A minibinder against a Pyricularia UBC core domain-containing protein

A phenylalanine on a helix near the N-terminus is the landmark of the site examined here, on a UBC core domain-containing protein from Pyricularia. Aliphatic and acidic residues share its helix, and an acid-rich loop lies alongside. All structures and binding outcomes below were computed, and none was measured in an assay.

Target sequence: MSKAVQPRIFILLDELAAFEAVEGPTAVSAGRPSNDEDQDLHTWVGTIIGPSVIVGGRNQSSFCDRIYSLKLYCSDKYPYEPPTIHFINKINLPGVDPTDGRVDPSKFNLLKEWIATGNPQQHLKFSISSALYELRTYMQRNYQLPQEEENAVYDCYKDNR

Starting binder sequence: SREERKERAKERTKKELHEAFEEFLEVYAPGLAGQREEIMALVDKAIDYFVNGDAENGAAVLKEIRDRFGVSDKIIDHMERQNSLAMKLLS

Co-folded model of the target and the binder:
């Protein structure tokens, strides 16, 4: 079983079940949109808790404990392609578009490798969870970058004023 | 309407499950290719039970597939798992 590829829907159902099985606090999470009226496995929402970085006994991370919401889209070619990913909350991070939160996959090693290889064997390292952890790792690497106010949202995702 | 969206989601999921289980059986039960149409009719019946919330009757149909065609318990357990997860998605 482990050597044969799996249909897309089985992979996504398994990933959803894994996220739903986690109890208590977690650094990353993903699942269905809260208003998922179409109950669609293409559209996902994600959450990343900004990492802490302790230097000299103090937390130096500008991301620390901030809650970042994301939207992810798993195309019909998933898992041979990564999801497309947008931050909903404003974030100053190299590789994330400062106007709409789009994650440039060429700027994050895991996503770059996913695209370059096409993931023909459906390696376990290529998942929604690992994509979210990759983004969080880059926050940790860039911990001193200044950020806008906590919970700020890109204009394109605002419902009202 | 909400009812129309629920029905569209069920039909989309049934189609995806059908295609996925057909591909799965081609890989893991290639010796059953001559019986594929008959097996998939029962697979569709099970899918229909599960997506409508009837896991008991859905599981019974999967056991019928095992008993009539000699499909392994591992394959049947996988089908039941995926149908159960799809049922949860649609709930």

The 91-residue binder met the target through helices 1 and 4. Binder A20, F21, F24, H78 and Q82 surrounded the phenylalanine, target F10, while binder R5 and R12 reached the acidic loop, target N35 to D40. In each round a script mutated the template, meaning the best binder so far, and the variant was compared with it.

(1) A20→P was predicted to weaken binding greatly. In the template, this helix 1 alanine rested against target P7 and F10; the variant could not be placed on the target with confidence. Proline lacks the backbone hydrogen that a helix needs, and probably distorted this close approach. The starting design remained the template.

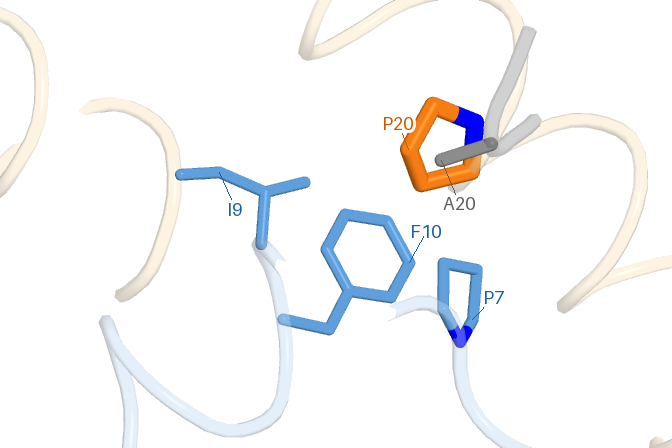
A20→P beside target P7, I9 and F10, with the old side chain in gray, the new one in orange and target residues in blue. Dashes in these pictures mark polar contacts in a single prediction; a bond that most other predictions lack is treated as absent in the text.

(2) A20→E/R81→L was also predicted to weaken binding sharply, and was discarded. No reliable complex emerged. The glutamate brought bulk and charge to the spot beside target P7 and F10, while leucine on helix 4 could not reproduce the arginine's salt bridge to target D14. Either change may have been responsible.

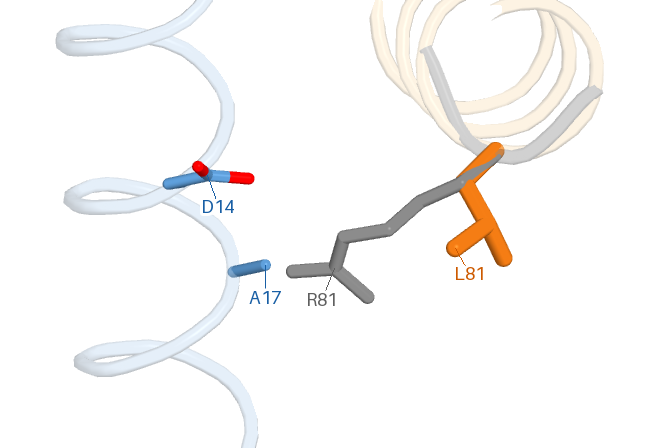
R81→L near target D14 and A17, with the variant laid onto the earlier design's pose.

(3) H78→K was predicted to strengthen binding. The helix 4 histidine had packed against target F10. Lysine kept that contact and added a hydrogen bond to target Q6 and a salt bridge to target D14, plausibly because its long chain could lie along the ring while its amine reached polar partners. Binder R12 also gained packing and a salt bridge with target D40. This variant became the template.

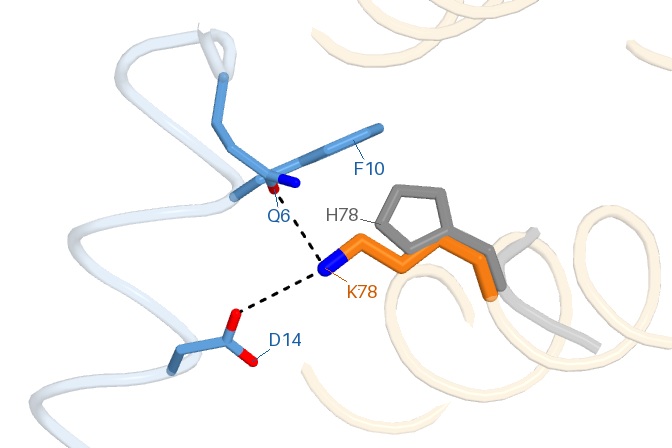
H78→K with target Q6, F10 and D14.

(4) With R5→F/L85→T, predicted binding weakened markedly, and the template was kept. Binder R5, on helix 1, had formed a salt bridge with target E37, and L85, on helix 4, had covered target L13 and A17. The variant, whose pose was uncertain, gave up both a complementary charge and some hydrophobic bulk; their costs could not be separated.

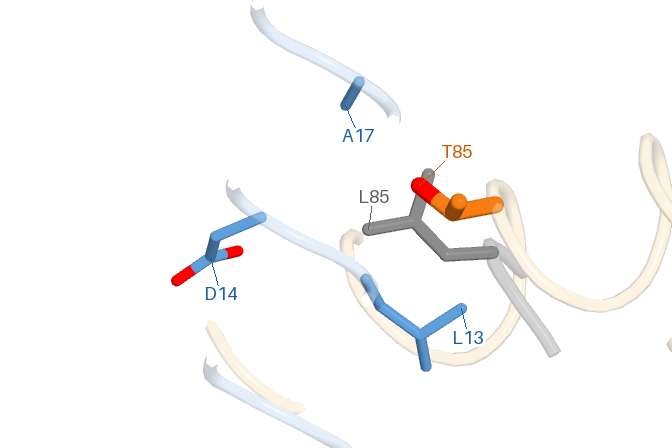
L85→T with target L13, D14 and A17.

(5) R81→Q was predicted to weaken binding and was not adopted. Where arginine had formed a salt bridge with target D14, the shorter, neutral glutamine only grazed it. The result suggested that a firm polar interaction with this aspartate was valuable.

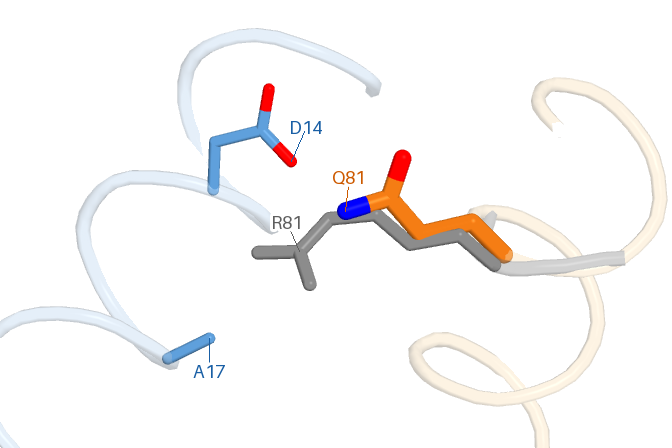
R81→Q with target D14 and A17.

(6) K74→R left predicted binding essentially unchanged. On helix 4, lysine had just brushed target M1, and arginine packed against it. The charge was conserved, and a closer contact with the very end of the target chain apparently added little. The template retained lysine.

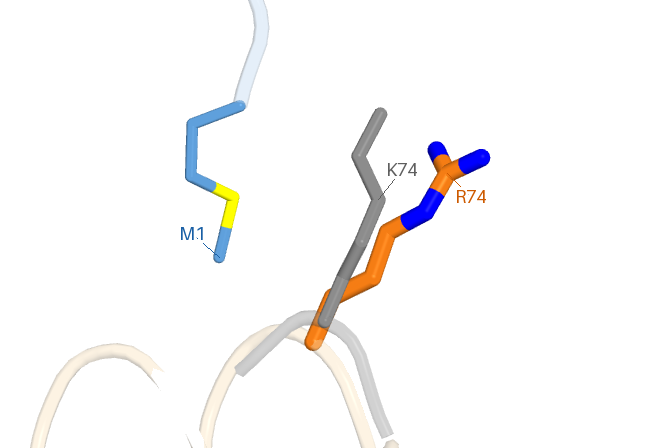
K74→R beside target M1.

(7) F21→Y/Y28→R, both on helix 1, was predicted to strengthen binding greatly. Y21 packed on target F10 as phenylalanine had, whereas R28 gave up the tyrosine's contacts with target M1 and A4 and found no lasting partner. Farther away, binder R5 gained packing and a backbone hydrogen bond with target D36, and binder R8 formed a salt bridge with target D38.

Contacts at the mutated positions did not explain the gain. Helix 1 may have settled better against the acidic loop, but neither mutation could be credited alone. Both entered the template.

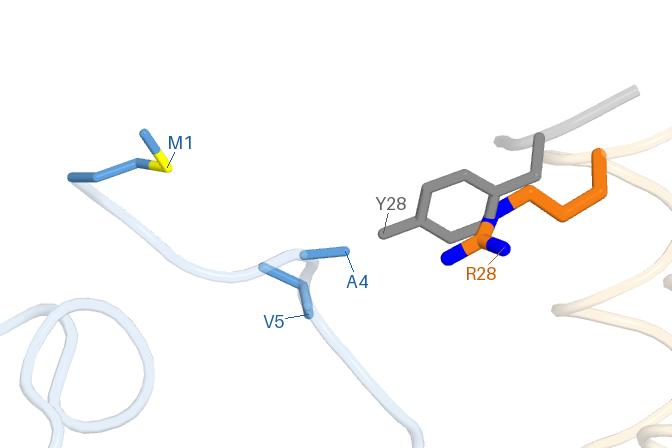
Y28→R with target M1, A4 and V5.

(8) For Y21→V/A86→V, the prediction was much weaker binding, and both mutations were dropped. Binder Y21 had lain against target F10, and A86 on helix 4 had lightly touched target L13. No dependable pose was found. Loss of the aromatic ring, crowding at position 86 or valine's low helix propensity could each have contributed.

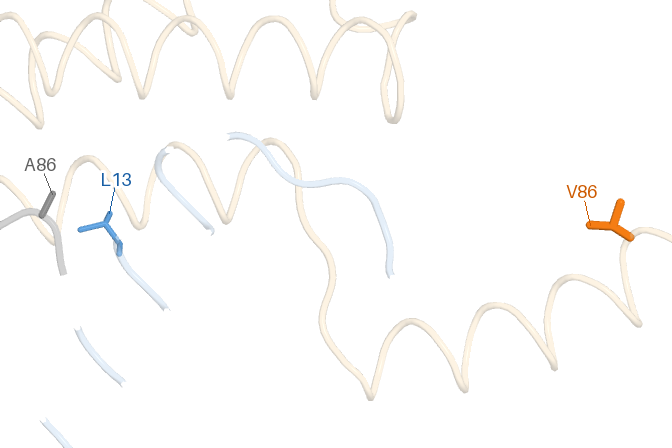
A86→V near target L13, with the variant laid onto the earlier design's pose.

(9) R5→E was predicted to weaken binding severely. Arginine had hydrogen-bonded to the backbone of target N35 and D36 and packed on D36 and E37. Glutamate instead placed a negative charge near target D38, and the binder also lost its R8 salt bridge to D38 and its A9 contact with target D40. Repulsion probably displaced this end of helix 1 from the loop. Arginine was retained.

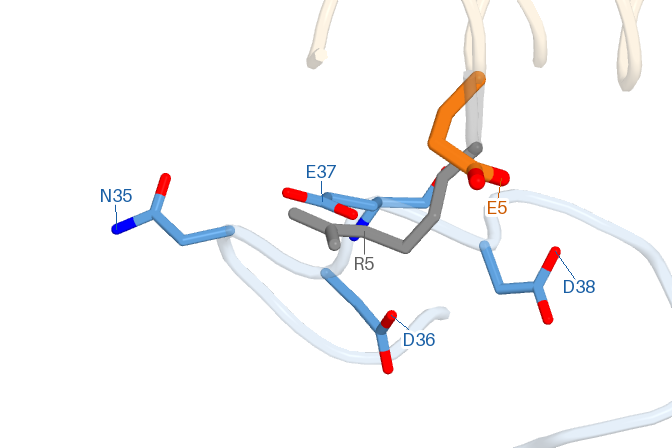
R5→E with target N35, D36, E37 and D38.

(10) T13→I was predicted to strengthen binding. This helix 1 threonine had only skimmed target I9, Q39 and D40, whereas isoleucine packed on I9, D40 and L41. The larger nonpolar side chain probably filled spare room between the target's helix and loop. Elsewhere, binder S91 replaced K88 in a backbone hydrogen bond to target R32, and binder A9 left target D40. The mutation was carried forward.

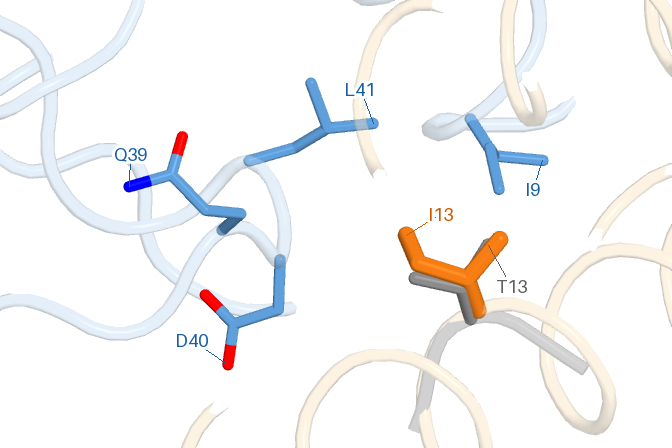
T13→I with target I9, Q39, D40 and L41.

(11) R5→F/A20→T produced a large predicted weakening, so the template stood. The variant had no trustworthy pose. Phenylalanine could not supply the arginine's charge or its hydrogen bond to the backbone of target D36, and threonine added a branched side chain beside target P7 and F10. Both were plausible liabilities.

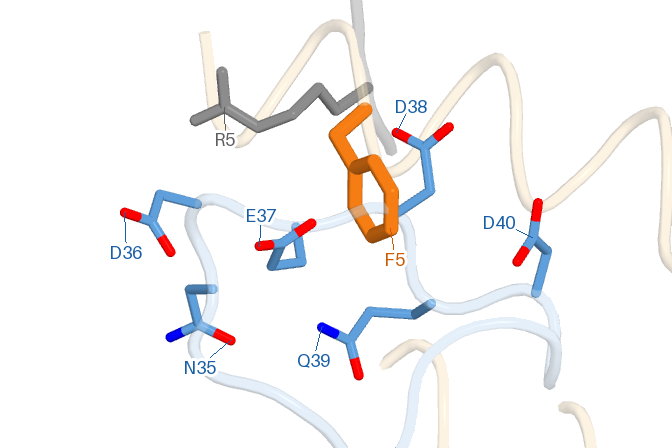
R5→F near the target loop from N35 to D40, with the variant laid onto the earlier design's pose.

(12) R2→S/R12→Y, on helix 1, was predicted to weaken binding and was set aside. Serine lost the contact of binder R2 with target N35. Binder R12 had formed salt bridges with target D38 and D40; tyrosine packed on D40 and H42 and hydrogen-bonded to target D76. These contacts may have been poor compensation for the charge pairing, although the mutations were not tested separately.

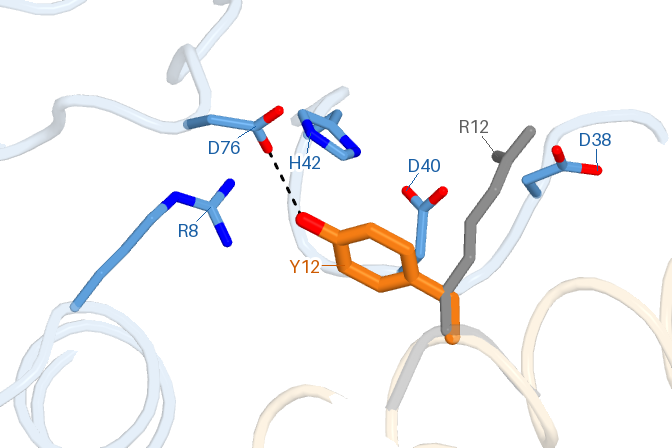
R12→Y with target R8, D38, D40, H42 and D76.

(13) E16→Y/L89→R was predicted to weaken binding substantially and was rejected. Binder E16, on helix 1, had paired with target R8 and packed on I9, while L89, on helix 4, had nestled among target R32, Q39 and L41. The variant's placement was unreliable. Removing a salt bridge and introducing a positive charge beside target R32 could both have been costly.

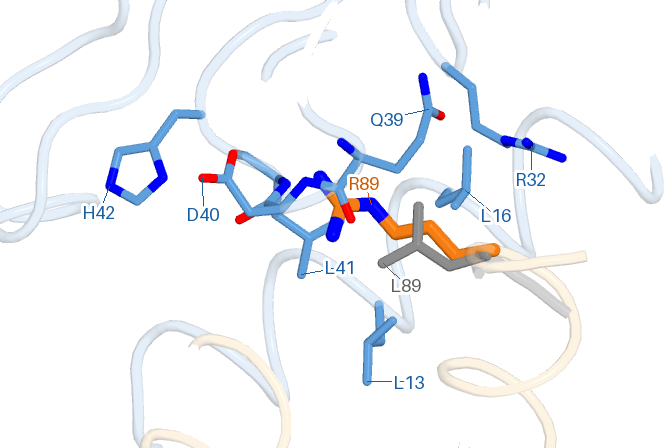
L89→R near target L13, L16, R32, Q39 and L41, with the variant laid onto the earlier design's pose.

(14) R81→H/L89→M made no appreciable difference to predicted binding, and the template was unchanged. Histidine replaced the salt bridge to target D14 with a hydrogen bond. Methionine kept the packing on target R32 and L41 and the backbone hydrogen bond to R32, exchanging target Q39 for L16; binder S91 lost its bond to R32. Each replacement seemed to preserve its position's role, though opposing effects could have cancelled.

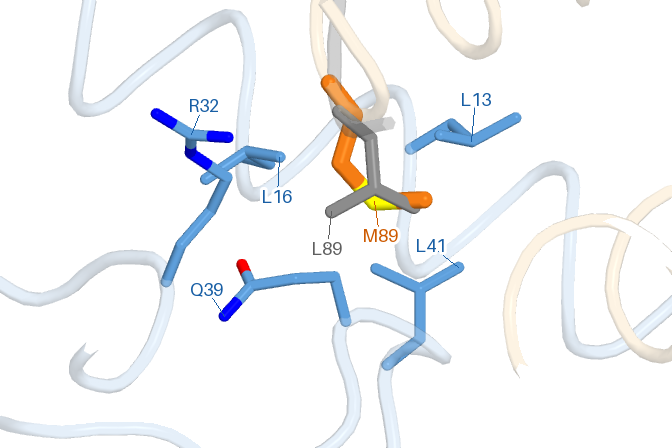
L89→M with target L13, L16, R32, Q39 and L41.

(15) L89→H was predicted to weaken binding greatly. Histidine nevertheless kept the leucine's contacts, added packing on target L16 and hydrogen-bonded to the backbone of target Q39, while binder R5 gained a bond to the backbone of target N35. The contacts alone did not account for the loss. One possibility was the cost of burying a polar ring beside target L16 and L41. Leucine stayed.

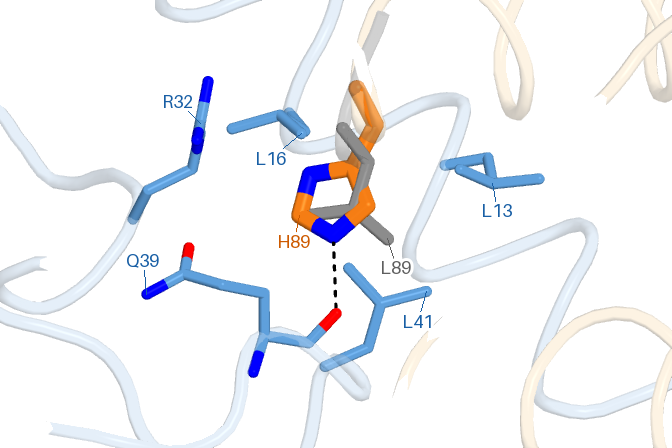
L89→H with target L13, L16, R32, Q39 and L41.

(16) After R2→A/R28→M, predicted binding was about the same, and neither mutation was kept. Alanine lost the contact with target N35, and methionine made only glancing contact with target M1, where R28 had had no stable partner. Both arginines appeared peripheral, which pointed to R12→Y as the likelier cause of the loss in round 12.

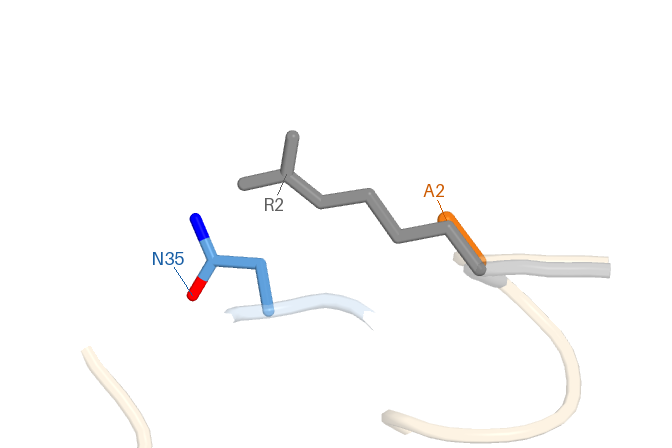
R2→A beside target N35.

(17) A20→Y/L85→F was predicted to weaken binding drastically, leaving the template in place. No convincing complex was obtained. Alanine had fitted against target P7 and F10, and leucine against target L13 and A17. Aromatic rings may have overfilled either space and held the helices away from the target.

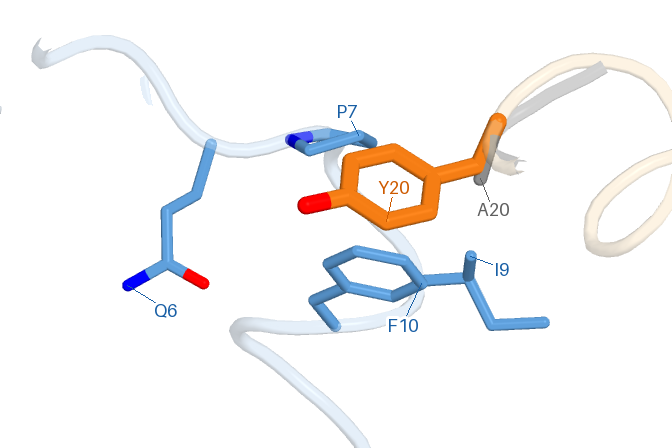
A20→Y near target Q6, P7, I9 and F10, with the variant laid onto the earlier design's pose.

(18) Q82→H was predicted to weaken binding and was not retained. Like the helix 4 glutamine, histidine packed on target F10 and hydrogen-bonded to target D14, and it also reached target L13. These contacts offered no clear explanation; the rigid ring may have fitted less comfortably.

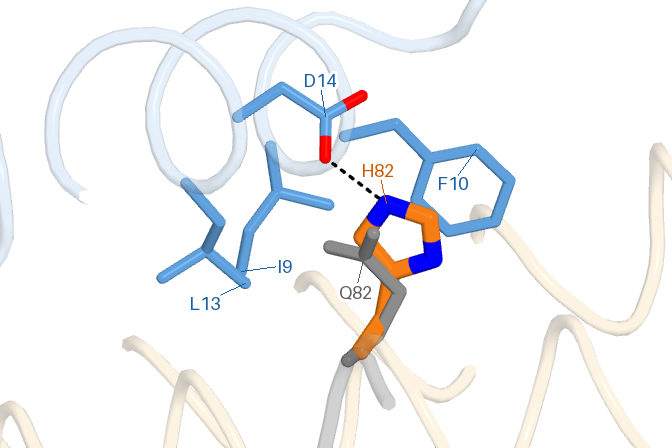
Q82→H with target I9, F10, L13 and D14.

The best design overall came from round 10 and carried T13→I/F21→Y/Y28→R/H78→K. It had a confidently modelled interface and was predicted to bind much more strongly than the starting design.

Final binder sequence: SREERKERAKERIKKELHEAYEEFLEVRAPGLAGQREEIMALVDKAIDYFVNGDAENGAAVLKEIRDRFGVSDKIIDKMERQNSLAMKLLS

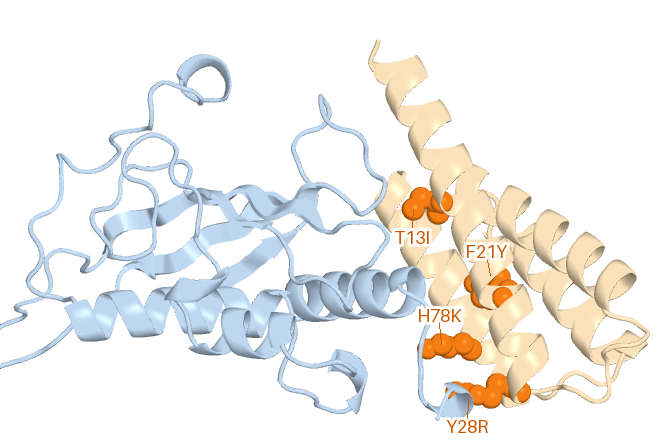
The final complex, with the target in pale blue, the binder in pale orange and side chains differing from the start as orange spheres.

The predictions favored a close enclosure of target F10 by binder A20, aromatic residues at 21 and 24, K78 and Q82. Every variant that replaced A20 fared far worse, although only proline was tested alone. Beside this cluster, the models favored aliphatic side chains: binder I13 and L17 against target I9, L85 against target L13 and A17, and leucine or possibly methionine at 89 against target L41.

Around that core, the predictions favored complementary polar groups. Binder arginines 5, 8 and 12 faced the acidic loop, K78 reached target Q6, and R81 and Q82 held target D14, while binder E16 and K88 paired with target R8 and E20, respectively. Binder positions 2, 28 and 74 appeared more permissive. The clearest changes to avoid were a negative charge at 5, proline at 20, glutamine at 81 and histidine at 82 or 89, the last two showing that extra contacts did not guarantee stronger predicted binding.